# Fitting a minibinder to an acidic site on a phage protein

How does a binder cover exposed hydrocarbon when there are charges all around it? That is the problem posed by this site on a phage protein from Pseudomonadota, where isoleucines lie among acidic side chains and accessible backbone. Burying nonpolar surface is generally favorable, but a polar group that loses its water needs a new partner.

The target, possibly one domain of the full protein: MQKLTLDYIKSLIVNADYQRFGDALTVCVLTLKNGFTVTGESACINKADFDADIGQKIAYDNAVEKIWQLEGYLAVQRKYEAAL

The starting binder, 94 residues long: SEEVDFEGVETIEELREALRELLRNFRRAYRKAKASGDEEKIRKAYNESRRQLLAVADINPIARKVWRAIARIVQNALGFEDFLELLEEFIDEL

This is the structural model for those sequences.
């Protein structure tokens, strides 16, 4: 794969689980096609301003960032192995 | 309309200007909601403004490079007025 895209990264996700802890913390757990999981978190400093959709969005985006790093590593590893 | 186009933004200068227009829209929404005296309308306008700002990083590749700063503004602001001030400072430093 010459270039990773957001659409490709999202295609790897088969499940998203969200959990609120207390009044301000949201945790997202993404399960990938191969069964691997990644997590992302978000916290609102002012608890009175907490919004579930905003918390979930940011927690999701933080988890997706980890998938980008994993896929980036795999792409480099595959290129290295192909050159052996 | 008051909708700001982020899809056609190709430079940091264009992004800064588009974000300034978005900030002007948020300020109008804040003033309108505040004038109503209705706390629920203020909260709704604030949440909608935060959602619109977060969405910019999904639309524009340059904004995506700074999505963490955008997310930090959205979650760390101490209210609507503080959010507007933090966003203005971010835009000025962009």
């Amino acid at each position: 794969m010459q270039k990773l895209t957001l659409d490709y990264i999202k295609s790897l996700i088969v499940n998203a689980d969200y959990q609120r802890f207390g009044d301000a913390l949201t945790v997202c757990v993404l399960t990938l096609k191969n069964g691997f999981t990644v997590t992302g978190e978000s916290a609102c400093i002012n608890k009175a301003d907490f919004d579930a959709d905003i918390g979930q969005k940011i927690a999701y985006d933080n988890a997706v960032e980890k998938i980008w790093q994993l896929e980036g590593y795999l792409a480099v590893q595959r290129k290295y192995e192909a050159a052996l | 309309s008051e909708e700001v186009d982020f899809e056609g933004v190709e430079t940091i200068e264009e992004l800064r200007e588009a974000l300034r227009e978005l900030l002007r829209n948020f300020r109008r929404a804040y003033r309108k909601a505040k004038a109503s005296g209705d706390e629920e309308k203020i909260r709704k306008a604030y949440n909608e403004s935060r959602r619109q700002l977060l969405a910019v990083a999904d639309i524009n590749p340059i904004a995506r490079k700074v999505w963490r700063a955008i997310a930090r503004i959205v979650q760390n602001a101490l209210g609507f007025e503080d959010f507007l001030e933090l966003l203005e400072e971010f835009i000025d430093e962009l």

Every structure and change in binding described here is a computed prediction, not an experimental observation.

The binder's helix 2 lies along target D49, D51, I54, K57 and I58. Its helix 3 runs from target D61, N62 and E65 past I58 to the strand and loop spanning S42 to N46. Substitutions always name binder residues. Each design is made from the running best and compared with it, beginning with the starting binder.

## Helices 2 and 3 against the target's helical face

What happens when R68Y/A71Y puts two aromatic rings on helix 3?

Result: Predicted affinity is lower. In the starting binder, R68 hydrogen-bonds to target N62 and the small A71 rests against target I58. The new design cannot be placed reliably on the target, so its contacts are unknown. Crowding at position 71 and lost charge at 68 are both plausible causes.

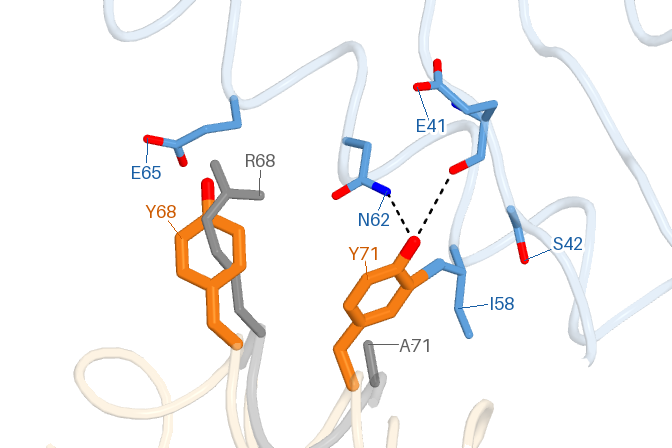
R68Y/A71Y near target I58, N62 and E65, with old side chains in gray, new ones in orange and target residues in blue. These views use one predicted model apiece and draw its polar contacts as dashes; the text follows the consensus of the predictions, so the two can differ.

How does helix 2 respond to R50K/D58Y?

Result: Predicted affinity is much lower. Binder R50 normally hydrogen-bonds to the backbone of target D49 and lies against target I54. Binder D58 forms a salt bridge with target K57, although it also sits near the negative charge of target D61. Tyrosine would remove both the attraction and the repulsion, but the modelled complex is too uncertain to show what goes wrong.

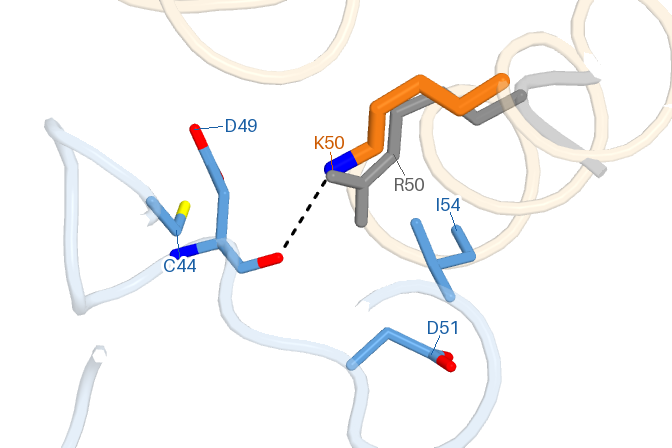
R50K beside target D49, D51 and I54.

## The binder's loop and the target's acidic patch

What does L78Y do in the loop that follows helix 3?

Result: Predicted affinity is higher, and this design becomes the running best. Binder L78 reached target N46 through a backbone hydrogen bond. Y78 instead rests against target I45 and N46, and neighboring binder G79 gains a backbone hydrogen bond to target D49. A broad ring with a polar tip probably suits this partly nonpolar, partly polar loop.

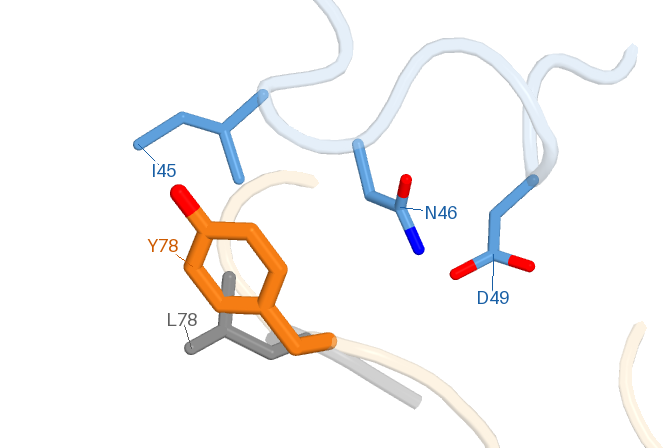
L78Y with target I45, N46 and D49.

What follows when W67R exchanges an aromatic ring on helix 3 for a positive charge?

Result: The model gives a higher affinity, and R67 joins Y78 in the running best. The tryptophan lay across target D61, N62 and E65. Arginine still touches D61, but it also hydrogen-bonds to N62 and forms a salt bridge with E65. The likely lesson is that this acidic patch is better matched by a charged hydrogen-bond donor than by a large ring.

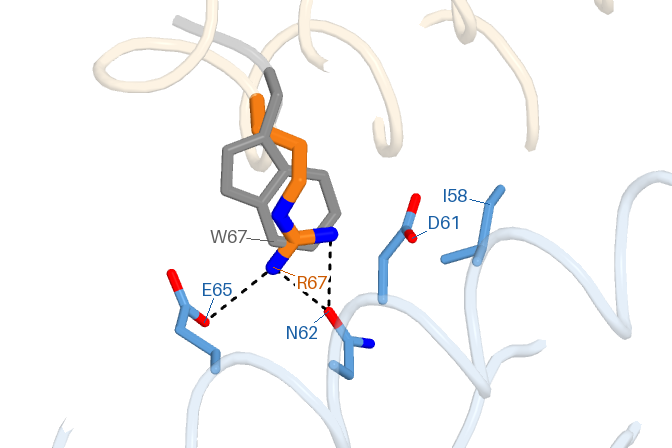
W67R facing target D61, N62 and E65.

Next door, what is the effect of R68N?

Result: Much lower affinity is predicted. In the running best, binder R68 now forms its own salt bridge with target E65. The shorter, neutral asparagine loses it and only grazes target N62. This lone substitution suggests that reach and positive charge matter here, which also fits the earlier design with tyrosine at 68.

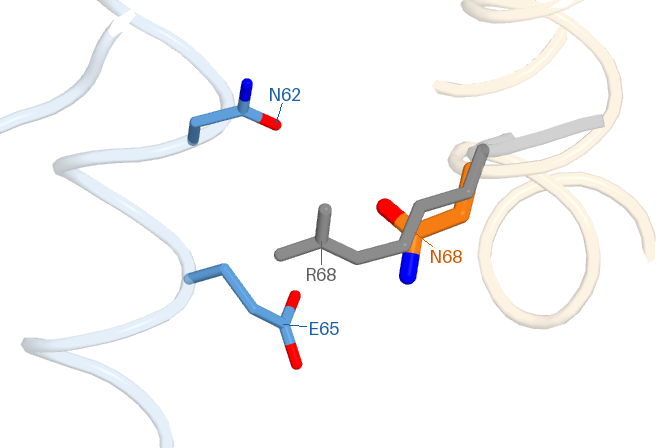
R68N near target N62 and E65.

## Around the target's isoleucines

What comes of R50K/L54V, which trims two side chains on helix 2?

Result: Predicted affinity is far lower. Binder K50 reproduces the arginine's hydrogen bond to the target D49 backbone and its contact with target I54. Binder L54 spanned target I54 and I58, whereas valine reaches only I58. Binder R64 newly meets target W68. Poorer coverage of the isoleucines is a reasonable explanation, but R50K has now appeared in two losing designs and may contribute.

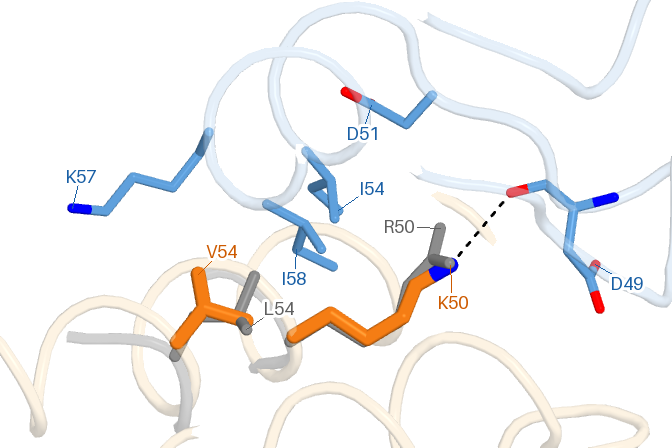
R50K/L54V beside target D49, I54 and I58.

How does Q75I/Y78M fare against the target's strand and loop?

Result: Here too, predicted affinity is much lower. Binder Q75 hydrogen-bonds to target S42, touches A43, C44 and I58, and shares a backbone-to-backbone hydrogen bond with target I45. Isoleucine contacts target I45 and I58 but makes neither bond. Binder M78 keeps target N46 and lets go of I45, while the salt bridge from binder R68 to target E65 disappears. Nonpolar contact apparently cannot replace this polar network, although the two substitutions cannot be judged separately.

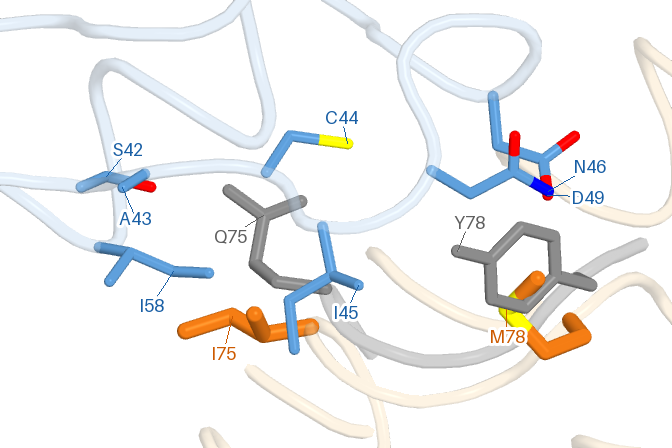
Q75I/Y78M along target S42 to N46 and I58.

What if N47S/L54A shortens two residues on helix 2?

Result: The computed affinity is far lower. Binder N47 hydrogen-bonded to target D51, which serine merely brushes. Binder A54 touches target K57 but neither of the isoleucines that leucine covered. Farther off, binder Y78 loses target N46, and binder G79 loses its bond to target D49. The shorter side chains may change how the whole binder sits.

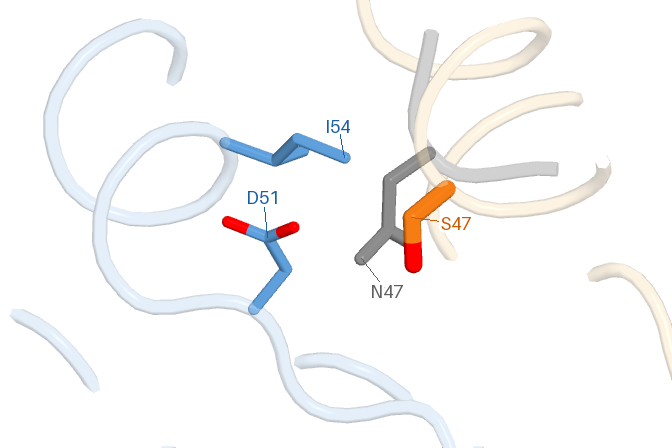
N47S near target D51 and I54.

What do two small polar residues, Q75S/Y78S, do at the strand and loop?

Result: Predicted affinity is lower. Binder S75 keeps the backbone bond with target I45 but gives up glutamine's other contacts. Binder S78 only skims target N46 and D49, leaving the tyrosine's place against I45 empty. Helix 2 contacts also shift, with binder L54 trading target I54 for K57. The loss is smaller than with Q75I/Y78M, perhaps because the backbone bond survives.

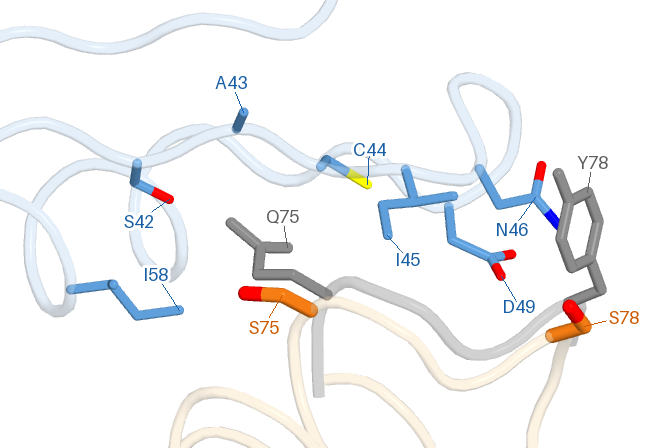
Q75S/Y78S along target S42 to N46, D49 and I58.

What happens with L54I/G79L, one substitution in helix 2 and one in the loop?

Result: Affinity is predicted to be much lower. The binder's new isoleucine touches target K57 and I58 but misses target I54. Binder L79 finds no lasting partner, and glycine's backbone bond to target D49 is gone. Binder N47 also loses its bond to target D51, and binder N76 leaves target I45. Glycine may allow a loop shape that leucine resists, though the altered branching at position 54 could matter as much.

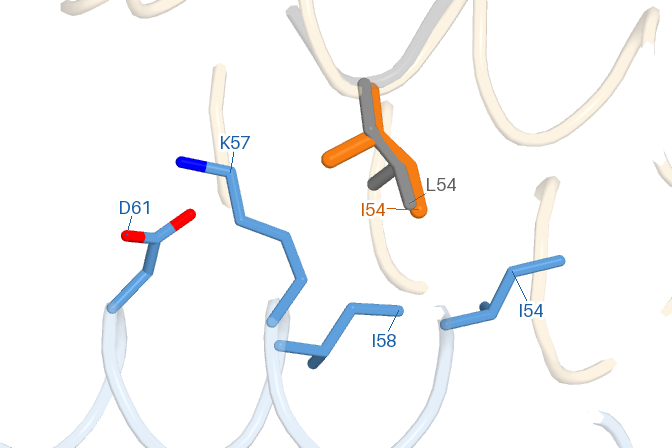
L54I against target I54, K57 and I58.

## The charged flanks and the packing between them

How does the neutral amide of R67Q behave at the acidic patch?

Result: Its predicted affinity is lower. Binder Q67 makes only glancing contact with target D61 and E65, losing arginine's hydrogen bond to N62 and salt bridge with E65. Binder R68 loses its salt bridge as well. Since arginine outperforms both tryptophan and glutamine, position 67 seems to need charge as well as the ability to donate hydrogen bonds.

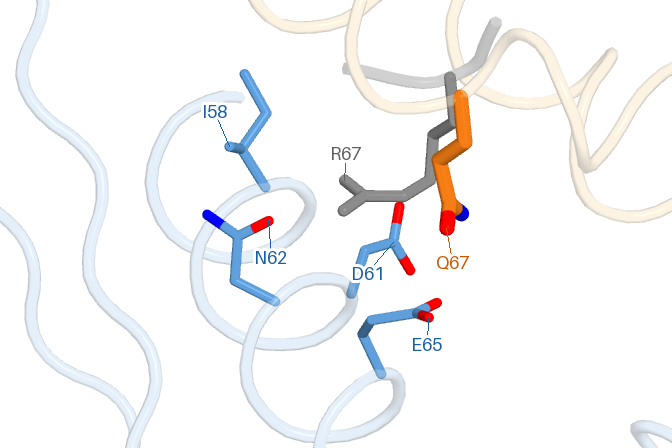
R67Q facing target D61, N62 and E65.

What is the effect of R51N/N76W, with one substitution on each contacting helix?

Result: Predicted affinity is far lower. Binder R51 had formed a salt bridge with target D51 while lying against target I54, and binder N76 had touched target I45. No dependable arrangement of the new complex emerges. A lost charge pair or an oversized ring could be responsible, but neither can be confirmed.

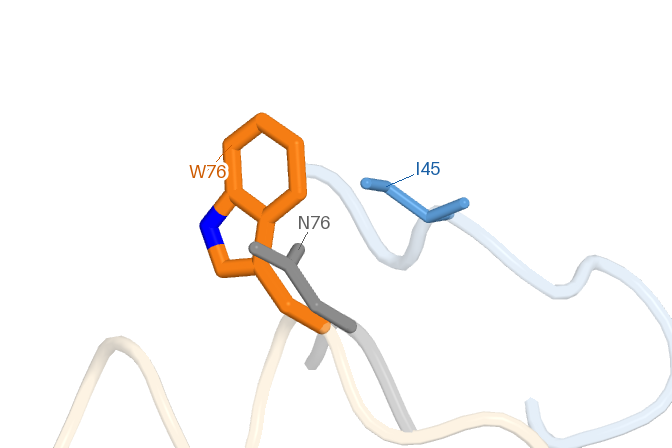
N76W beside target I45.

And R64L, at the edge of the interface on helix 3?

Result: Predicted affinity is about the same, and the running best keeps R64. That arginine makes only slight contact with target L6, and leucine has no consistent partner. Unlike binder R67 and R68, it has no salt bridge with the target to lose, which probably explains the tolerance.

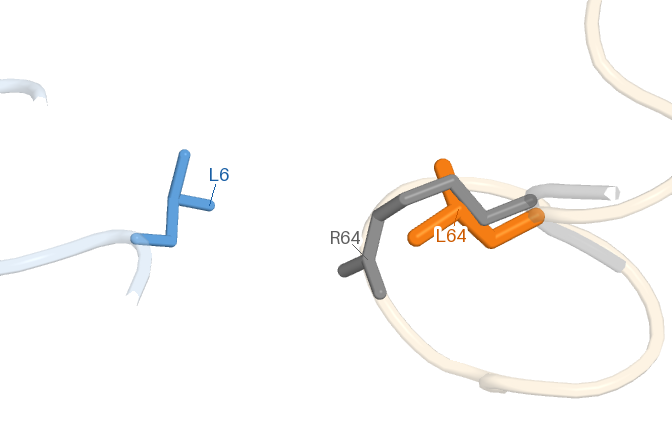
R64L near target L6.

What about L54I/G79N, which pairs the same isoleucine with a polar loop residue?

Result: Once again, the predicted affinity is much lower. This time binder I54 reaches target I54, K57 and I58, so missing coverage of the isoleucines cannot explain the loss. Binder N79 only brushes target D49, without glycine's hydrogen bond, and binder Y78 swaps its packing against target N46 for a backbone bond. Both designs that replace G79 lose the D49 bond, but both also carry L54I, so the cause stays unresolved.

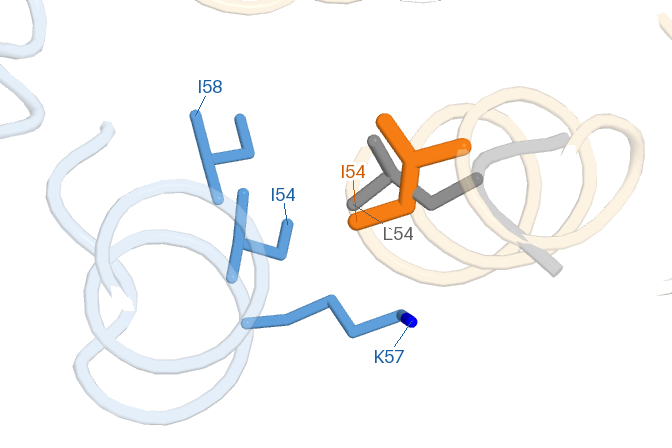
L54I among target I54, K57 and I58.

What does R51H/R67N do to the two ends of the target's helical face?

Result: Lower affinity is predicted. Binder H51 touches target D53 and I54 but lacks arginine's salt bridge with target D51. Binder N67 hydrogen-bonds to target D61, while the bond to N62 and the salt bridges from positions 67 and 68 to E65 vanish. As with R67Q, neutral polar contacts appear to be poor replacements for charge pairs.

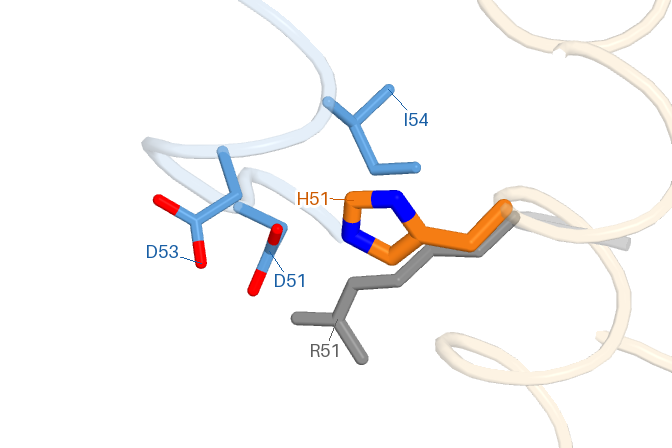
R51H near target D51, D53 and I54.

## Helix 3 between the target's strand and helix

How does Q75E/L86R, which changes helices 3 and 4, affect the complex?

Result: Predicted affinity is higher, and both substitutions enter the running best. Binder E75 preserves the hydrogen bond to target S42, the backbone bond with I45 and the contact with I58. In place of glutamine's packing against target A43 and C44, it lies against S42 and hydrogen-bonds to the A43 backbone. On helix 2, binder N47 gains target I54, D58 gains target L6, and L54 shifts from target I54 to K57.

A carboxylate accepts hydrogen bonds well, which may explain how it suits this spot on an otherwise acidic site. Neither leucine nor arginine at binder position 86 contacts the target consistently, but an indirect effect through folding or overall charge remains possible. The gain belongs to the pair.

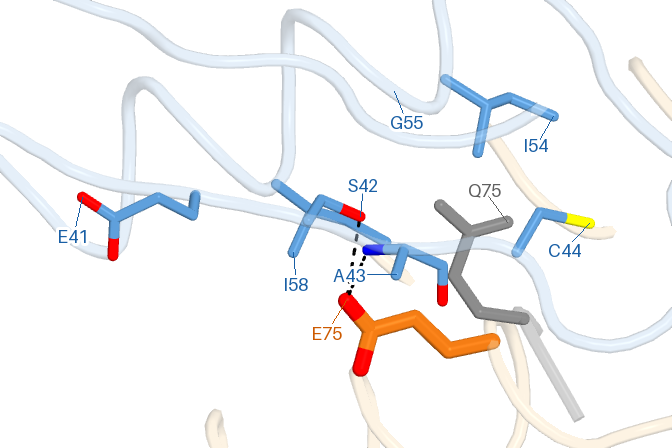
Q75E with target S42, A43, C44 and I58.

What happens when V74F enlarges the neighboring side chain?

Result: The predicted affinity is much lower. Valine and phenylalanine both touch target I58, but with the ring present, binder E75 loses its own contact there. The extra bulk probably disturbs its neighbor without reaching any new partner.

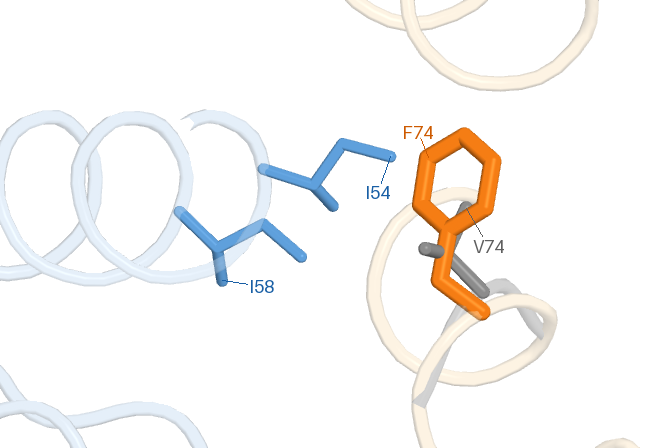
V74F near target I54 and I58.

## The whole interface

The best design overall carries W67R/Q75E/L78Y/L86R. Its predicted affinity is far higher than that of the starting binder, and its interface is modelled with confidence.

Its sequence: SEEVDFEGVETIEELREALRELLRNFRRAYRKAKASGDEEKIRKAYNESRRQLLAVADINPIARKVRRAIARIVENAYGFEDFLERLEEFIDEL

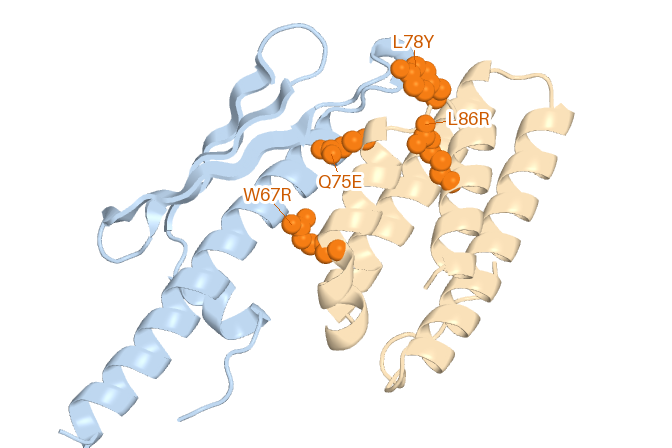
The final complex, with the target in pale blue, the binder in pale orange and the W67R/Q75E/L78Y/L86R side chains as orange spheres.

So what does this target want? At the acidic patch around target E65, the predictions favor long, positive side chains, with arginine at binder positions 67 and 68. At the strand and loop, they favor a hydrogen-bond acceptor at binder position 75, best seen as glutamate alongside R86, and tyrosine at 78 against target I45 and N46. Around target I58, they favor closely fitted nonpolar residues: binder L54, A71 and V74.

They also favor keeping binder N47 and R51 for target D51, R50 and G79 for target D49, D58 for target K57, and N76 for target I45. Evidence for these positions, and for 54 and 71, comes only from paired substitutions. Binder position 64 tolerates leucine.

The changes to avoid, on these predictions, are neutral replacements for the salt-bridging arginines, aromatic bulk beside target I58, shorter or differently branched residues at binder position 54, and substitutions that give up the hydrogen bonds to the target's strand and loop.